User: The target is single-stranded DNA-binding protein from Bacteroidales.

Target sequence: MDRSLNRIELRGNVGQDARINKVGENTVARFNVATNETYKDRSGNLKEETTWHTVTAWNGKGMPDFARIKKGVCVYVLGRLRQNRYTNAEGEEKVFYEVLASRVSLEEP

Starting minibinder: DEEEEEEEEEEKMPFAISIIRDLMRRAKNKKERKKAARELKDFVRENEFSEPNKAELFELINERKNQ

Predicted complex (target, then binder):
Amino acid sequence: MDRSLNRIELRGNVGQDARINKVGENTVARFNVATNETYKDRSGNLKEETTWHTVTAWNGKGMPDFARIKKGVCVYVLGRLRQNRYTNAEGEEKVFYEVLASRVSLEEP
Amino acid sequence: DEEEEEEEEEEKMPFAISIIRDLMRRAKNKKERKKAARELKDFVRENEFSEPNKAELFELINERKNQ
Repeated sequence: MDRSLNRIELRGNVGQDARINKVGENTVARFNVATNETYKDRSGNLKEETTWHTVTAWNGKGMPDFARIKKGVCVYVLGRLRQNRYTNAEGEEKVFYEVLASRVSLEEP
Repeated sequence: DEEEEEEEEEEKMPFAISIIRDLMRRAKNKKERKKAARELKDFVRENEFSEPNKAELFELINERKNQ
């Protein structure tokens, strides 16, 4: 493979209203999306696991009005997975992952 | 209440780091890096970060401006 692939698609529900900031002429939003997965345990019982995904989206093509990204809204997200690192004030290294969105769509329930 | 504030504070740093990273990557030359740095510093000042975290964010902005 001569080129890497990094592509994430999510469909799920927003956990809290999006945090929205302006930086210069740009607008950026951050929100969490819950996705659910059902499986059977060793006893055959149906179980559900929820995964929370942090999404960062900049205004532009393929983006809705960020103010509409409210708790509970169903969204589709296309983007890529990104790792960030920083050292906090206590000297601890922190690693976090996010989806950097290229497209966010609000979907009907 | 205090637990919700601590969680919001913890999420502000990752968000700020993502913003700084993205805007500095968009800057294609020294002039654009200087503009982005100014805008990012304003963003940091306009959001209530602790003094140690603000200092770290300013340092990150300056480091990337000079690269």

Every structure and binding outcome here is a prediction from a modeled interface, not a measurement.

The first candidate swaps the binder's D to E at position 22, R to L at position 26 and E to S at position 56. Say whether this raises predicted binding.

Advisor: It doesn't; predicted binding is flat. Binder E22 still rests against target W58 and pairs with target R82, but loses the hydrogen bond to W58. L26 gives up arginine's contacts with target N26 and W58, and position 56 stays peripheral. The starting design remains the reference, the best so far, on which each candidate is built.

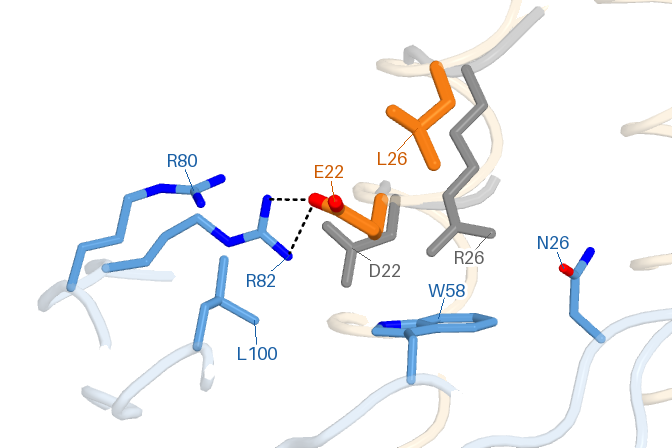
D to E at position 22 and R to L at position 26, with old side chains gray, new ones orange, and target N26, W58 and R82 blue. The close-ups each come from a single predicted structure, whose polar contacts are dashed; the text counts only contacts that most of the models share.

User: Relative to the reference, would E to K at position 8, I to E at position 19 and L to D at position 23 be expected to raise or lower binding?

Advisor: Lower it sharply, most likely. In the reference, binder E8 forms a salt bridge with target R19, while I19 and L23 cover the target's V23, V28 and W58. The candidate has no reliable bound structure, plausibly because it reverses that charge and puts acids against a hydrophobic patch.

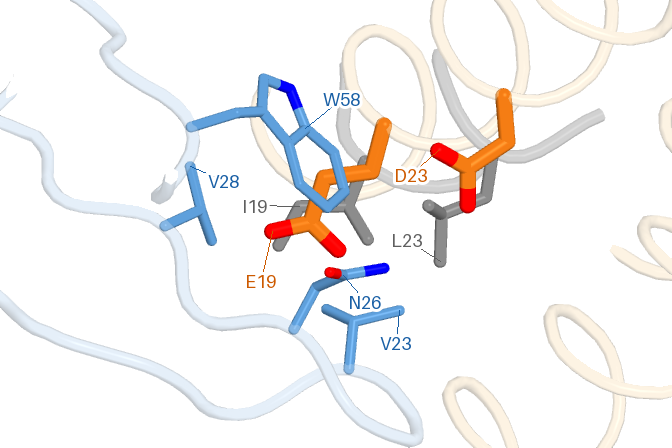
I to E at position 19 and L to D at position 23, with target V23, V28 and W58.

User: Do K to Y at position 12, L to M at position 23 and E to M at position 39 compromise recognition of the target?

Advisor: Yes, predicted recognition suffers. Binder Y12 leans on target R19, which lysine only grazes, M23 keeps leucine's contacts with target V23 and W58, and M39 nearly loses contact with target G24. These changes don't clearly explain the drop.

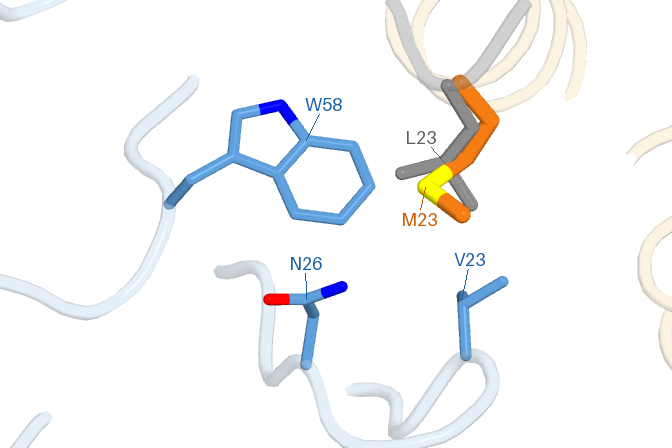
L to M at position 23, with target V23, N26 and W58.

User: Say whether E to D at position 39, E to G at position 48 and E to L at position 56 raise predicted binding.

Advisor: They do, and this candidate becomes the reference. On the binder's third helix, L56 settles against target N88 and A89, which glutamate only brushes. D39 keeps the contact with target G24, and loop position 48 stays uninvolved. Leucine's nonpolar packing may explain the predicted gain, but no swap is tested alone.

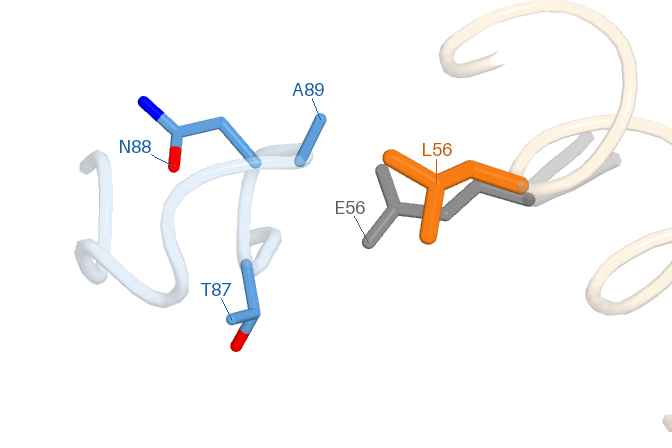
E to L at position 56, with target T87, N88 and A89.

User: Would K to E at position 12 be expected to raise or lower binding against the new reference?

Advisor: Neither; it would likely leave binding unchanged. Binder E12 keeps lysine's contact with target R19 and adds a salt bridge, perhaps worth little because water competes for charged groups. K12 stays.

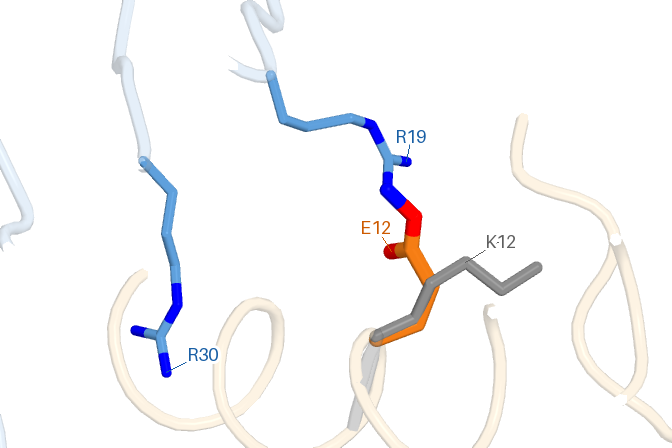
K to E at position 12, with target R19 and R30.

User: Do R to Q at position 21, R to T at position 25 and R to S at position 26 compromise recognition?

Advisor: No, predicted recognition is unaffected. Binder Q21 still touches target R82 and hydrogen bonds to N84. The swaps remove positive charge near target R80 and R82, but sacrifice position 21's bond to the target's Q83 backbone and position 26's contact with W58. These effects may cancel.

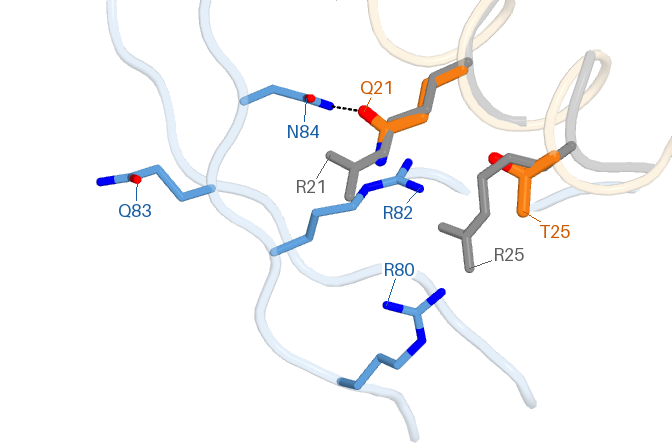
R to Q at position 21 and R to T at position 25, with target R80, R82, Q83 and N84.

User: Say whether I to L at position 19, D to K at position 22 and L to M at position 23 raise predicted binding.

Advisor: They don't; predicted binding falls. Binder K22 loses aspartate's salt bridge to target R82 and hydrogen bond to W58, and brings positive charge near target R80. L19 loses touch with target V23, while M23 keeps leucine's partners. The charge reversal is a plausible cause, though it isn't isolated.

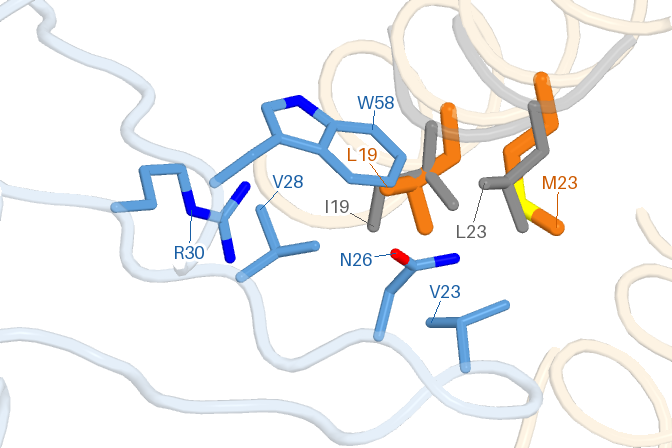
I to L at position 19 and L to M at position 23, with target V23, V28 and W58.

User: Should we expect R to D at position 25, R to M at position 26 and K to A at position 54 to raise or lower binding?

Advisor: Neither; modeled binding holds level. Binder D25 removes a like charge near target R80 and R82 without pairing with them. M26 rests on target W58 as arginine does, and position 54 has no lasting contact either way.

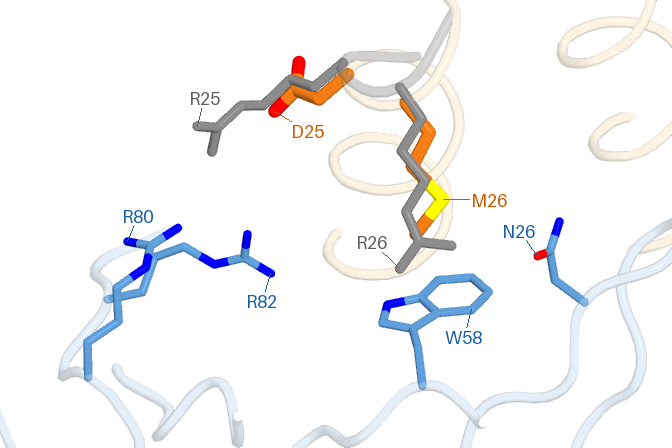
R to D at position 25 and R to M at position 26, with target W58, R80 and R82.

User: Do S to Y at position 18, N to R at position 53 and L to F at position 56 compromise recognition?

Advisor: Yes, predicted recognition is badly compromised. Binder Y18 trades serine's hydrogen bond to target E98 for packing and for bonds to the target backbone at R82, N84 and F96. Meanwhile, binder R21 loses its packing on R82 and its bond to target Q83. F56 shifts from target N88 and A89 to Y86 and T87, and position 53 stays marginal. Tyrosine may crowd its neighbors, but the other swaps could contribute.

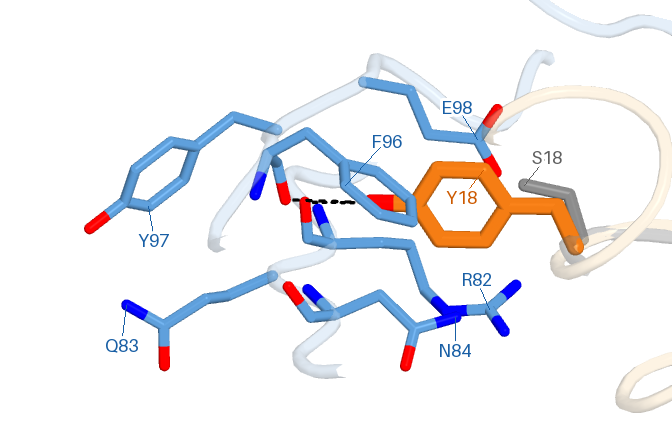
S to Y at position 18, with target R82, N84, F96 and E98.

User: Say whether E to D at position 8 raises predicted binding.

Advisor: It doesn't; the prediction is flat. The shorter acid forms a salt bridge with target R19, which the reference's glutamate only skims. As at position 12, pairing with this arginine appears to add little.

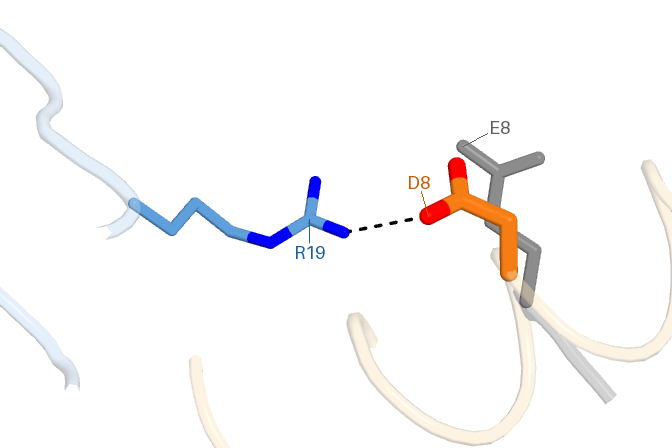
E to D at position 8, with target R19.

User: Would E to R at position 7 be expected to raise or lower binding?

Advisor: Neither, most likely. Neither side chain steadily engages the target, which may be why reversing the charge is tolerated.

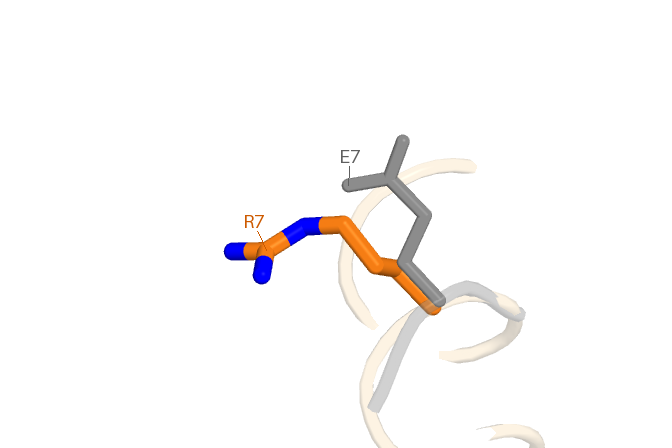
E to R at position 7, with no target residue close enough to draw.

User: Do S to W at position 18, I to K at position 19 and L to T at position 56 compromise recognition?

Advisor: Yes, severely, according to the prediction. In the reference, binder S18 bonds to target E98, I19 sits on target V23, V28 and W58, and L56 meets target N88 and A89. The candidate cannot be placed with confidence, so its contacts are unknown. Bulk at 18 and charge at 19 are reasonable suspects.

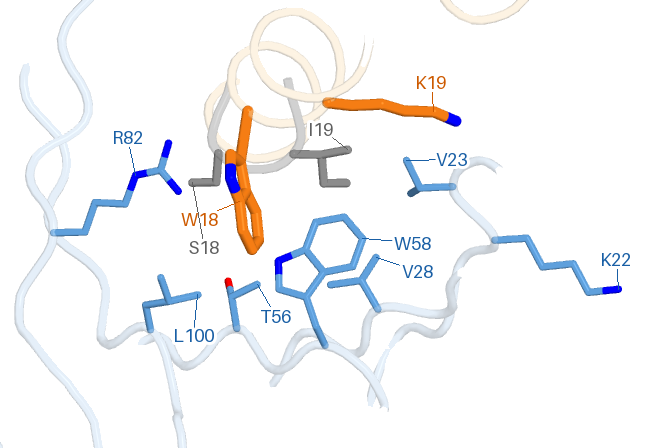
S to W at position 18 and I to K at position 19, with target V23, V28, W58 and R82.

User: Say whether P to Q at position 14 raises predicted binding.

Advisor: It does, making this candidate the reference. Binder Q14 keeps proline's contact with target F96 and adds a hydrogen bond to target R30. The predicted gain may come from that bond or from a steadier first helix, since proline lacks the backbone NH that helical hydrogen bonds use.

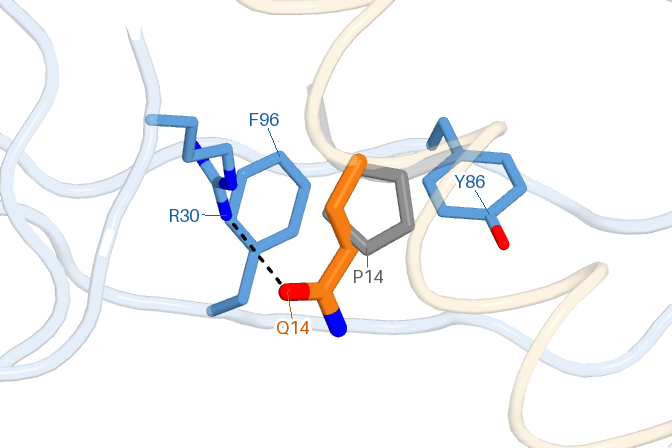
P to Q at position 14, with target R30, Y86 and F96.

User: Relative to this reference, would E to A at position 32 be expected to raise or lower binding?

Advisor: Neither; binding would likely stay the same. This site on the binder's second helix makes no persistent target contact with either residue.

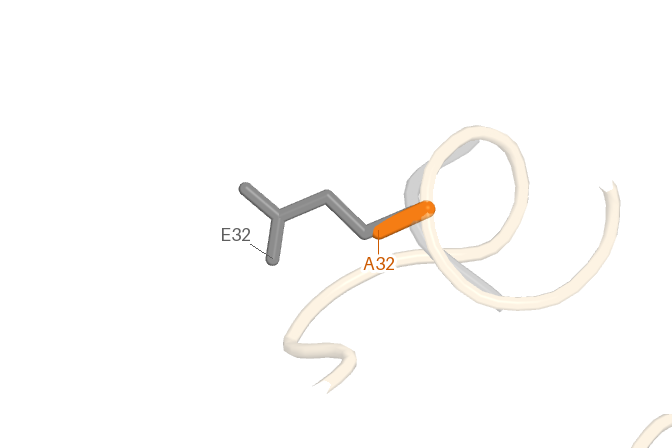
E to A at position 32, with no target residue near enough to show.

User: Does R to Y at position 26 compromise recognition?

Advisor: No, modeled recognition is unaffected. The binder's arginine lies against target W58, whereas tyrosine only grazes target R80, suggesting that this position's contact is dispensable.

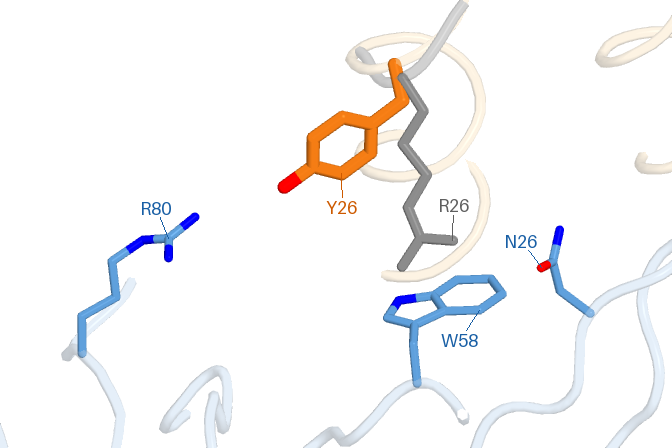
R to Y at position 26, with target N26, W58 and R80.

User: Say whether K to R at position 12 raises predicted binding.

Advisor: It doesn't; computed binding is level. Binder R12 meets target R19 more fully than lysine does, but their like charges may offset any benefit.

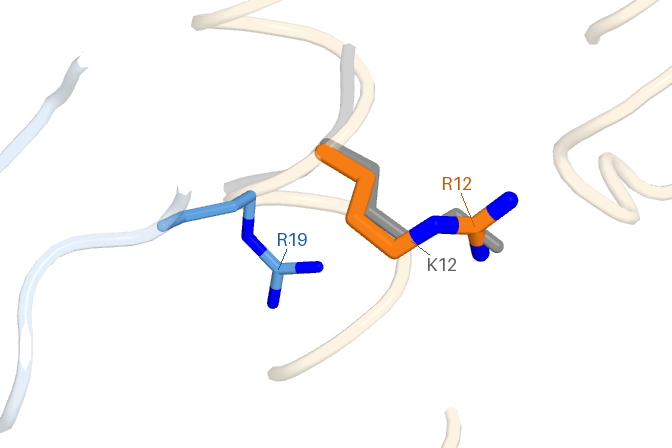
K to R at position 12, with target R19.

User: Would M to Q at position 13, P to K at position 52 and E to R at position 63 be expected to raise or lower binding?

Advisor: Neither, most likely. Binder Q13 keeps methionine's contact with target Y86, K52 makes fuller contact with target A89, and position 63 stays uninvolved. Binder Q14 gains contact with Y86 but loses its bond to target R30, so that bond may not be essential.

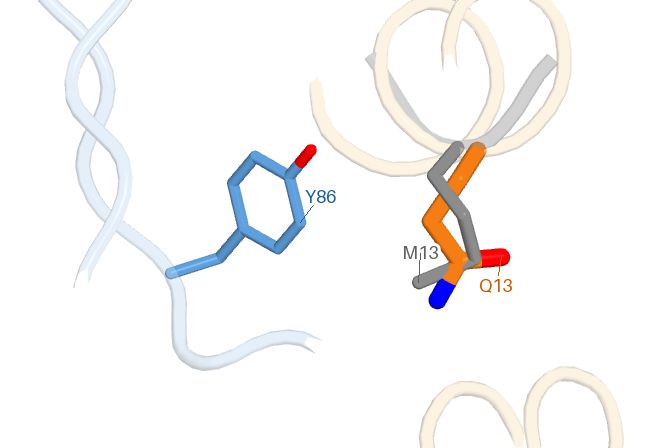
M to Q at position 13, with target Y86.

User: Does P to K at position 52 alone compromise recognition?

Advisor: No, predicted recognition holds. Lysine rests against target A89, which proline only brushes, but the added contact brings no evident advantage.

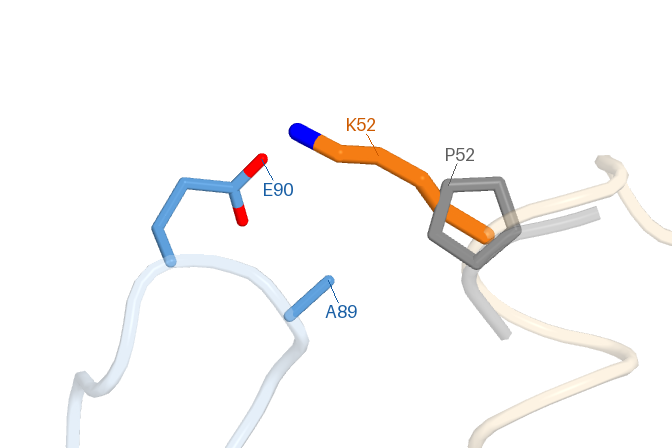
P to K at position 52, with target A89 and E90.

User: Say whether R to M at position 26 alone raises predicted binding.

Advisor: It doesn't; predicted binding is flat. Methionine lies against target W58 as arginine does, so the positive charge seems unnecessary.

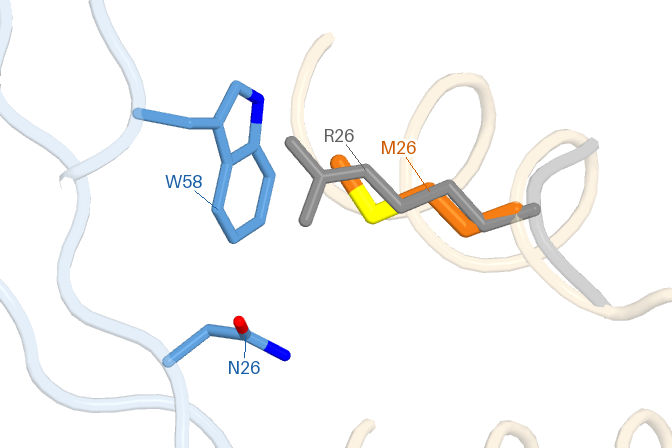
R to M at position 26, with target N26 and W58.

User: Which design comes out best, and what does this target want from a binder?

Advisor: The best carries P to Q at position 14, E to D at position 39, E to G at position 48 and E to L at position 56. It is predicted to bind far better than the start, with a confidently modeled interface.

Final sequence: DEEEEEEEEEEKMQFAISIIRDLMRRAKNKKERKKAARDLKDFVRENGFSEPNKALLFELINERKNQ

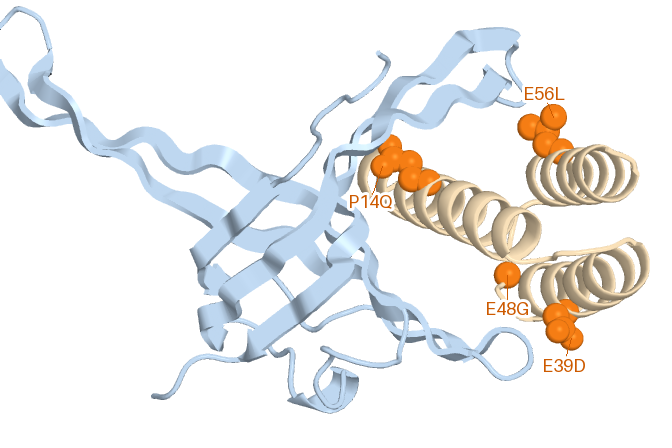
The whole final complex, with the target pale blue, the binder pale orange and side chains that differ from the start as orange spheres.

The predictions favor a hydrophobic face on the binder's first helix, laid across the target's strands. Binder F15 covers target R19, V28, A29 and R30, while I17 meets target Y86 and F96. Binder I19 and L23 together cover target V23, V28 and W58, and F43 joins from the second helix against target N21 and V23.

Around that face, they favor a small polar S18 bonding to target R30 and E98, and an acid at binder position 22 pairing with target R82. Glutamine is preferred to proline at 14, the only gain traced to a single swap. Leucine at 56 appears to suit target N88 and A89, while binder positions 7, 12, 25, 26, 32 and 52 tolerate change without predicted benefit.

The predictions argue against charges at 19 and 23, large aromatics at 18, lysine at 22 and possibly methionine at 23, although each warning rests on combined swaps.